Client: The target is a DUF1508 domain-containing protein from Methylobacterium, possibly just one domain of it. Its site is a helical stretch with neighbouring loops.

The target sequence: MTTEITRSHTVEIVPCVDDPRCFRWVIRSRGGAVVEHSPYAFVTQNGARISGECWMREHFADGQPA

The starting design, an 83-residue minibinder: SSKLRHALIIFIDAKAGPSEKHQQEAIKEIEKVDPKLAKKLEKALKNGSKEERVKVVKEVLKENPDEFPDDLANAILETIENQ

Co-folded model of the target and the binder:
């Protein structure tokens, strides 16, 4: 363990560039760099958030929300 | 694994959208994961009442408890029940 217990990455929900009625998730490192973004455009912010949080759990040891 | 979770999240999200295009895209994505589940979800999505969609979601969650921890299951149920 080289860091505190806070998550190393965050889930950010952003509107799609081509269609502001749709949303996607973006995973950012603590330094702000984008490391991944959703392959599917969601029609709700909540759907995008749930999907992004699942991706976090699958890809990072500290991905589970508090 | 994560494919089932992905499919169910897409399902609950798709009905909130106003267009058949989004619903068709959602079904195609779910079909990549599980064609049998996609067929069941497609029927509920296109022609099902809210009660039928909630019932299908509850069945999937109940049949797959290891894939859906309580906080995720509750978020999914809250989302679909508030549509």

How do they meet?

Consultant: Every structure and outcome here is a model's prediction, plausible but untested by experiment. On binder helix 1, I9 rests against target I50 and S51, I10 meets target Y40, and D13 hydrogen-bonds to a target loop. Binder S2 and R5 reach target E58, while helices 2 and 5 add further contacts.

Client: The first step is D13F with G17A, both in helix 1. What happens?

Consultant: Predicted affinity decreases. Binder D13 fits against target F42, V43 and G47, and hydrogen-bonds to the V43 and T44 backbone and the T44 side chain. Phenylalanine cannot make those bonds, and the variant has no reliable placement. Binder G17 only grazes target V43, but its edit may contribute.

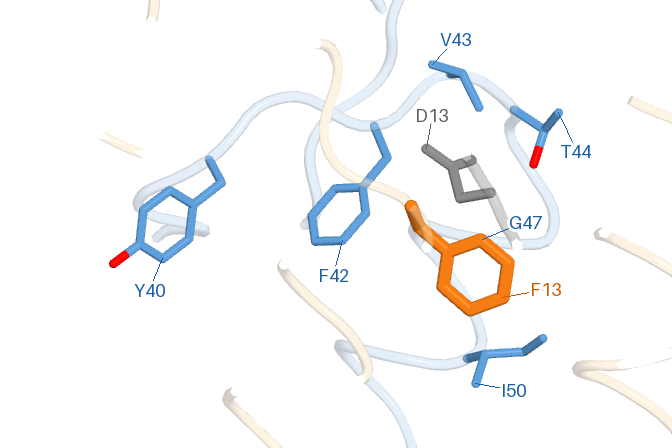
D13F, with the old side chain gray, the new one orange, and target residues including F42, V43 and T44 blue. Here and below, any dashes link polar atoms that lie close in one sampled model; some don't hold up in repeat predictions, and the text doesn't count them.

Client: What about D13V alone?

Consultant: The predicted effect is negative. Valine is close to aspartate in size but has no oxygens in its side chain, and the binding geometry becomes uncertain. That suggests the target loop needs a hydrogen-bond acceptor.

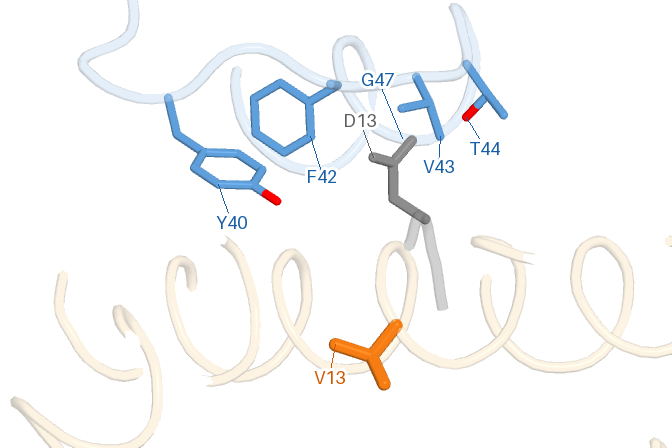
D13V laid onto the earlier design's pose, beside target F42, V43 and T44.

Client: And D13Y with H22L in helix 2?

Consultant: This variant is predicted to bind more weakly. Binder H22 touches target C22 and V43 beforehand, but the new contacts cannot be assigned. Tyrosine's hydroxyl probably sits too far out to replace the carboxylate, though either edit could be responsible.

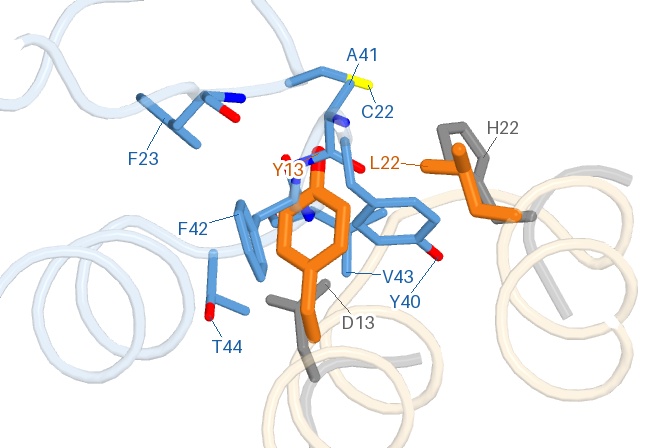
D13Y and H22L laid onto the earlier design's pose, near target C22, V43 and T44.

Client: How does I9Y in helix 1 fare?

Consultant: It is predicted to be damaging. Isoleucine lies against I50 and S51 on the target helix, whereas tyrosine gives no convincing complex. Its large ring may not fit between the helices.

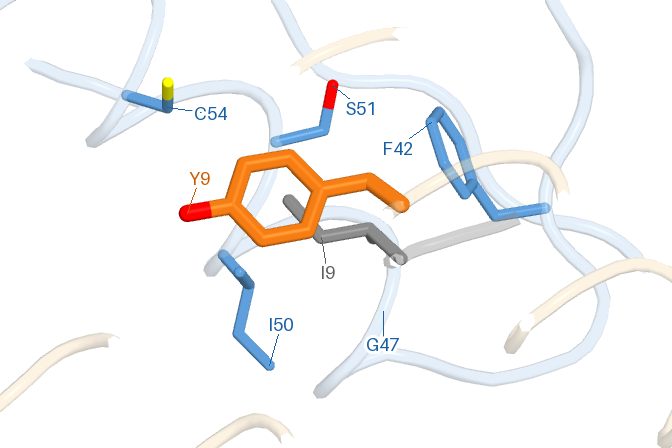
I9Y with target G47, I50, S51 and C54.

Client: Next is D13G with T79H in helix 5.

Consultant: Predicted affinity falls. Glycine removes the side chain that bonds to the target loop, and histidine replaces a threonine bonded to target N46. Glycine may also loosen the helix, but the docking is unclear and the two effects cannot be separated.

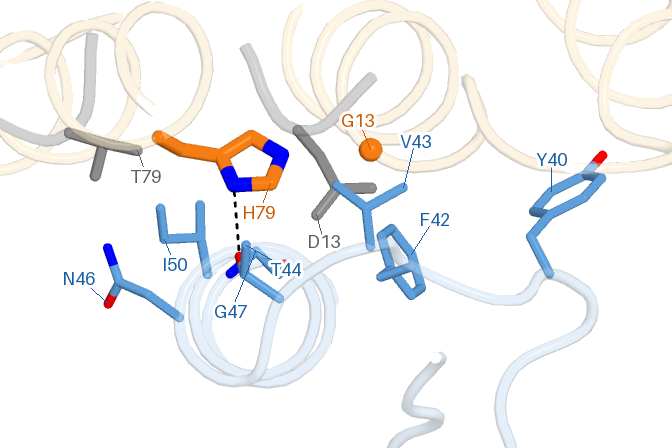
D13G and T79H with target V43, T44 and N46.

Client: What do A14V in helix 1 and T79F do?

Consultant: Their predicted effect is negative. Binder A14 only brushes target V43, while phenylalanine at 79 cannot keep the hydrogen bond to target N46. No dependable arrangement emerges, so crowding and the missing bond are both possible causes.

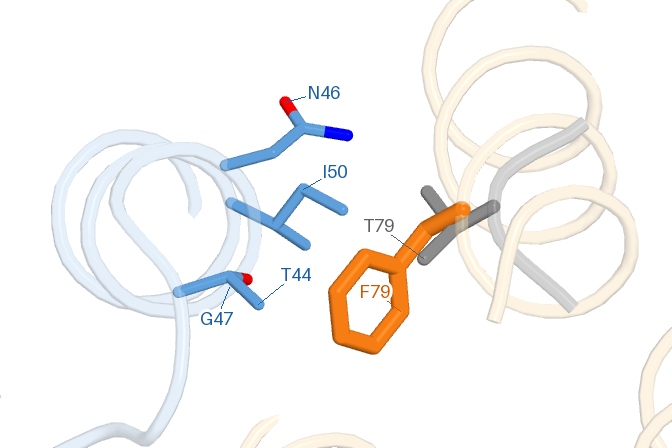
T79F with target T44, N46, G47 and I50.

Client: And E25A in helix 2 with A75G in helix 5?

Consultant: Weaker binding is predicted. Binder E25 and A75 merely skim target Y40 and I50, respectively, so contacts do little to explain why the variant has no settled position. Glycine might destabilize helix 5. The starting sequence remains the best design so far.

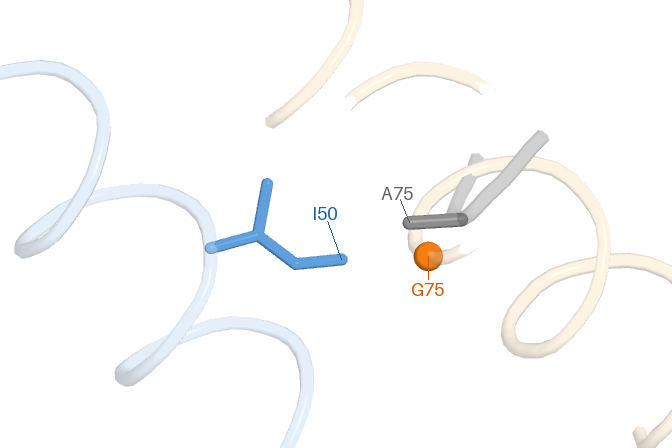
A75G beside target I50.

Client: What about I10L in helix 1 with A75E?

Consultant: Predicted affinity increases, and both edits carry forward. Binder L10 keeps the contact with target Y40 and adds F42, perhaps because leucine branches farther from the backbone. E75 forms a salt bridge with target R49, which alanine cannot do. Binder H6 also gains contact with target C54 and a hydrogen bond to target E58. Neither edit can be credited alone.

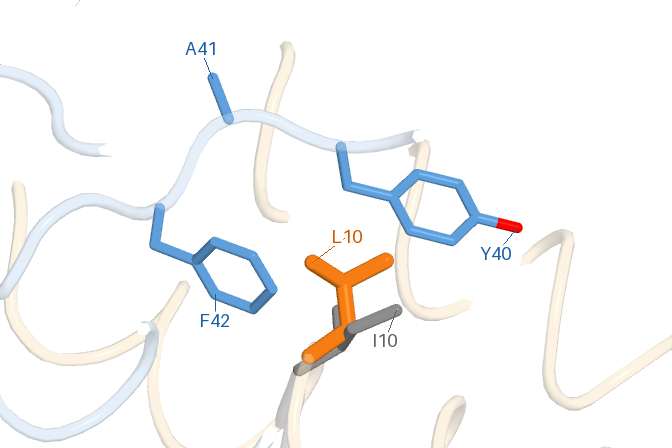
I10L with target Y40, A41 and F42.

Client: From there, how do I9L and G17F fare?

Consultant: The pair is predicted to bind far more weakly. Binder I9 now nestles against target I50, S51 and C54, and the variant cannot be placed reliably. Leucine may fit that patch poorly, or phenylalanine may crowd target V43 where glycine leaves room.

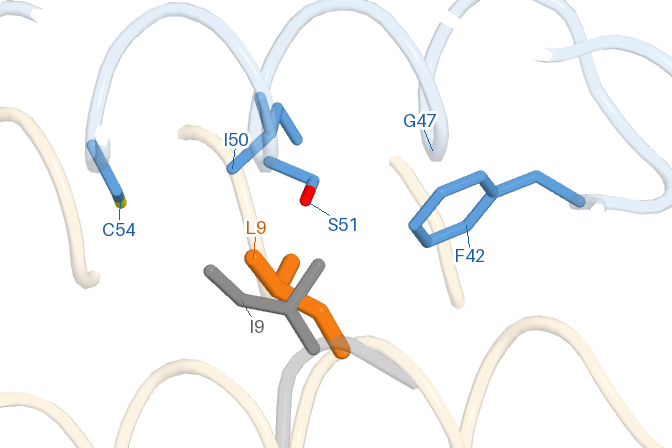
I9L with target I50, S51 and C54.

Client: And R5K in helix 1?

Consultant: It is predicted to be tolerated, with no real gain, so it is not kept. Lysine preserves arginine's positive charge and its salt bridge to target E58, and also touches target C54.

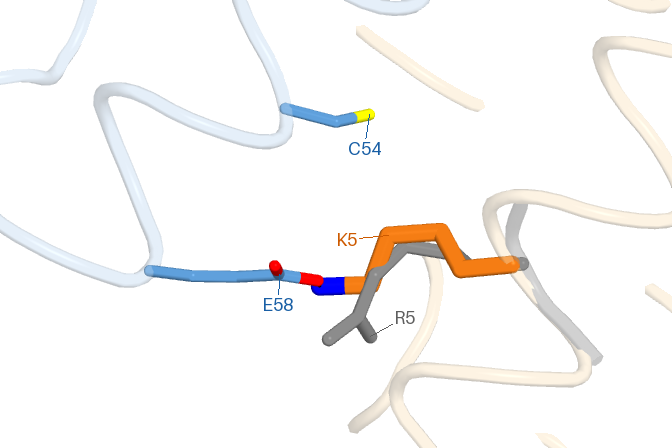
R5K with target C54 and E58.

Client: What follows from S2K with L10Q, both in helix 1?

Consultant: Predicted affinity is about unchanged, and neither edit stays. Binder K2 meets target E58 more fully than serine does, while Q10 keeps target Y40 but loses F42. Binder R5 gains contact with target C54, and binder H6 a backbone hydrogen bond with target Y40. The gains and loss may cancel.

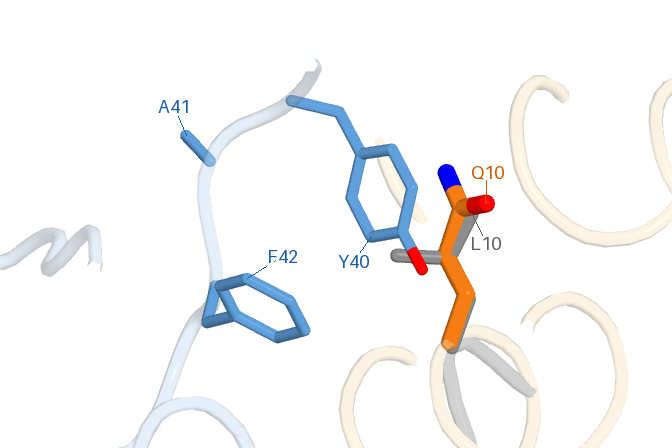
L10Q with target Y40, A41 and F42.

Client: And S2K paired with D13F?

Consultant: The predicted effect is strongly negative. The carboxylate that bonds to target V43 and T44 is gone, and no trustworthy complex remains. Since S2K is tolerated alongside L10Q, D13F is the likelier cause.

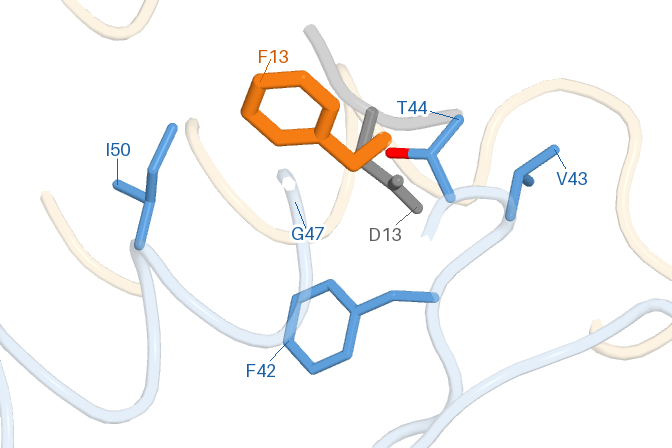
D13F with target F42, V43, T44 and G47.

Client: What does R53V in binder helix 4 do?

Consultant: The design is predicted to bind much more tightly, making it the best design so far. Neither arginine nor valine holds a lasting contact with the target here. Binder R5 gains contact with target C54, but that hardly explains so large a change. An indirect effect on the binder's fold is possible.

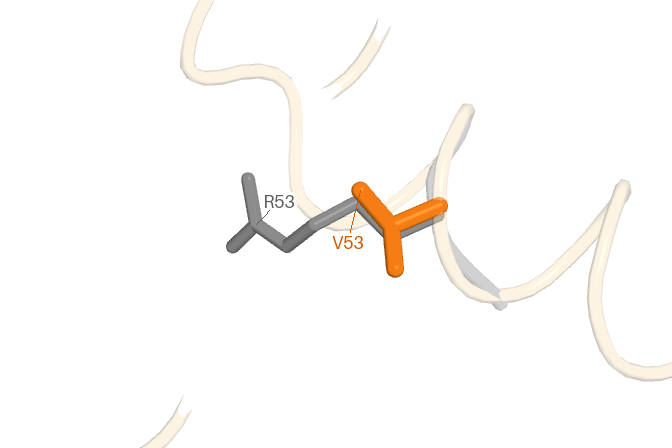
R53V, with no target residue close enough to draw.

Client: How about E29F in helix 2 with E75Q?

Consultant: Together they are predicted to be damaging. Binder F29 still lies against target Y40 but loses glutamate's hydrogen bond to it. Q75 touches target I50 and gives up the salt bridge to target R49. Packing apparently fails to replace these polar interactions, though their separate worth is unknown.

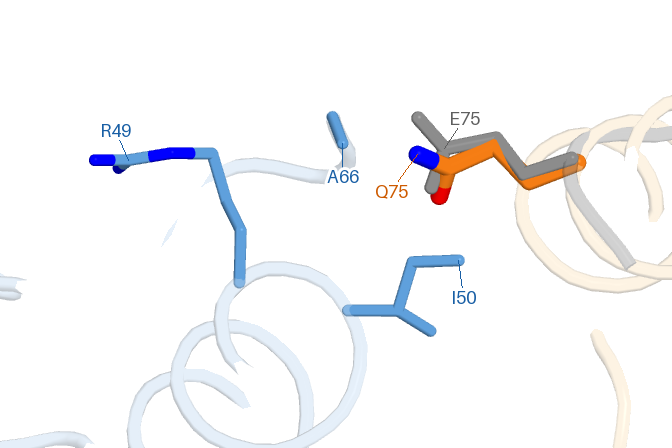
E75Q with target R49, I50 and A66.

Client: And I9K?

Consultant: Predicted affinity drops sharply. Isoleucine's fit against target I50, S51 and C54 gives way to an undetermined arrangement. Burying a charge there is probably costly, and all the variants at this position are consistent with a snug, nonpolar site.

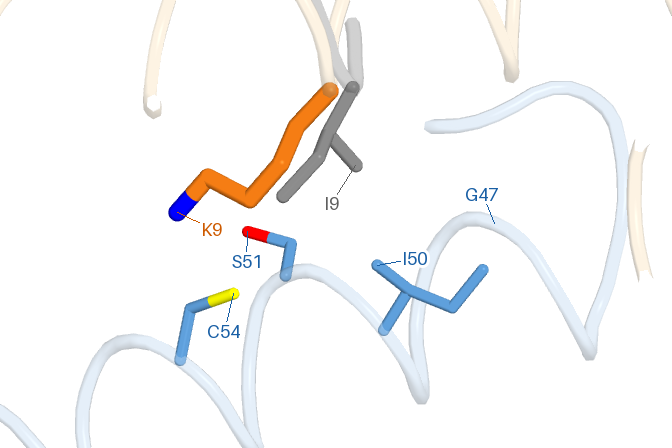
I9K with target G47, I50, S51 and C54.

Client: What happens with D13W and T79Y?

Consultant: Much weaker binding is expected. Two short side chains that hydrogen-bond to target V43, T44 and N46 become bulky rings, and the binder finds no clear position. The rings probably cannot reproduce that close polar geometry.

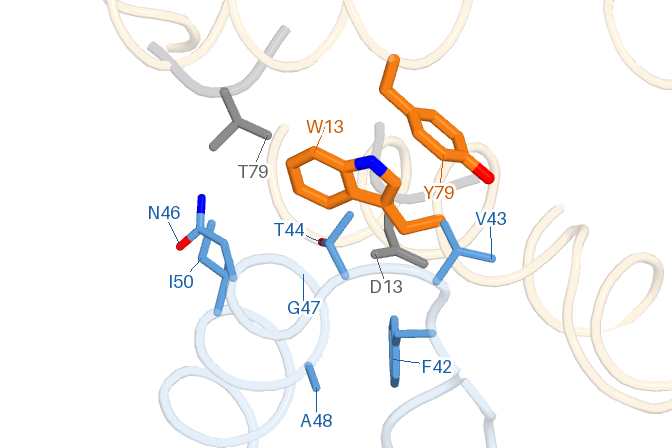
D13W and T79Y with target V43, T44 and N46.

Client: And I12V in helix 1?

Consultant: The predicted effect is neutral, and I12 stays. Neither side chain consistently reaches the target, so trimming one carbon seems to matter little.

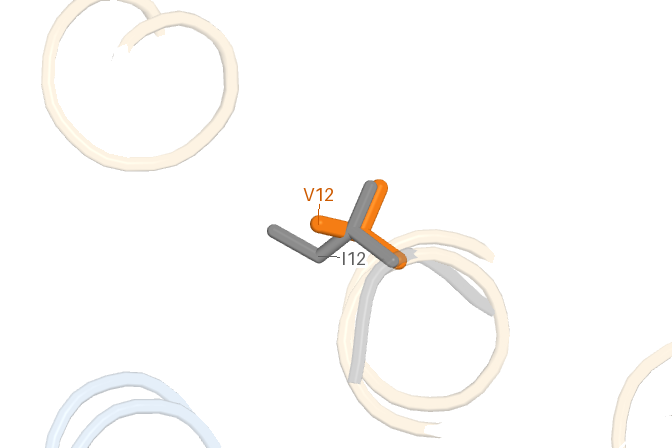
I12V, with no target residue near enough to show.

Client: What about R5M with K15Y, also in helix 1?

Consultant: The pair is predicted to be advantageous, and both edits are kept. Binder M5 loses the salt bridge but lays its flexible, nonpolar chain against target C54 and E58. Position 15 has no persistent target contact before or after. Binder S19, in a loop, gains target V43, while binder H6 loses target C54. Which edit brings the benefit is unresolved.

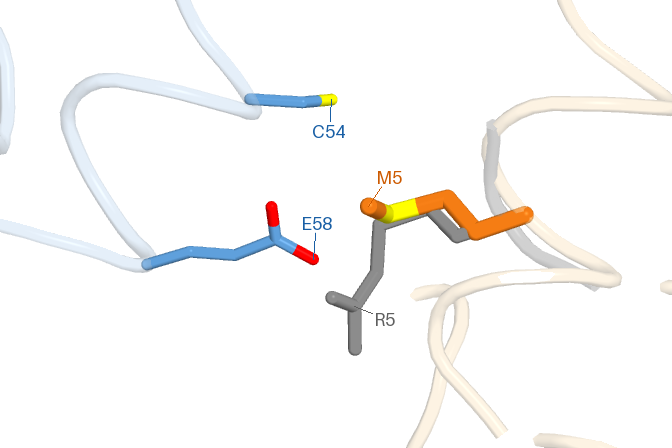
R5M with target C54 and E58.

Client: Which design is best overall?

Consultant: The one carrying R5M, I10L, K15Y, R53V and A75E. It is predicted to bind far more tightly than the start, with a confidently modelled interface.

Its sequence: SSKLMHALILFIDAYAGPSEKHQQEAIKEIEKVDPKLAKKLEKALKNGSKEEVVKVVKEVLKENPDEFPDDLANEILETIENQ

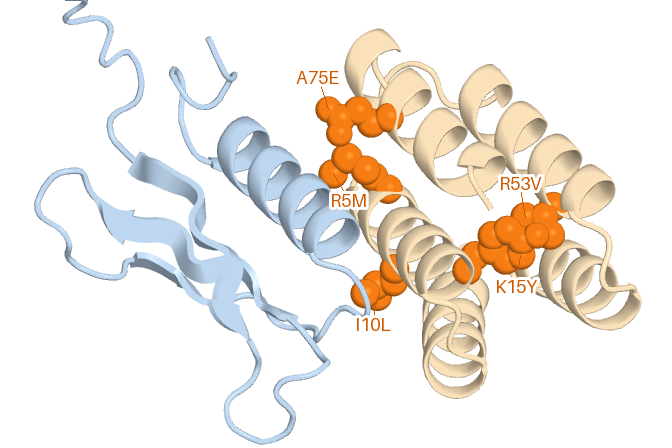
The final complex, with the target pale blue, the binder pale orange, and side chains that differ from the start as orange spheres.

Client: So what does this target want from a binder?

Consultant: The predictions favor two anchors on helix 1: aspartate at 13, hydrogen-bonding to target V43 and T44, and isoleucine at 9, against target I50, S51 and C54. Every variant that replaces either is predicted to bind more weakly.

Nearby, they favor leucine at 10 against target Y40 and F42, although glutamine is tolerated alongside S2K. Position 5 suits a long side chain by target C54 and E58, apparently with no need for charge. Around these, the favored design has polar partners: binder H6 for target E58, E29 for target Y40, E75 for target R49 and T79 for target N46. None of those four is tested alone. Away from the interface, valine at binder 53 is strongly favored over arginine.

The predictions argue against bulk or charge at 9, against losing the carboxylate at 13 and, less certainly, against rings at 79 or removing both acidic side chains at 29 and 75.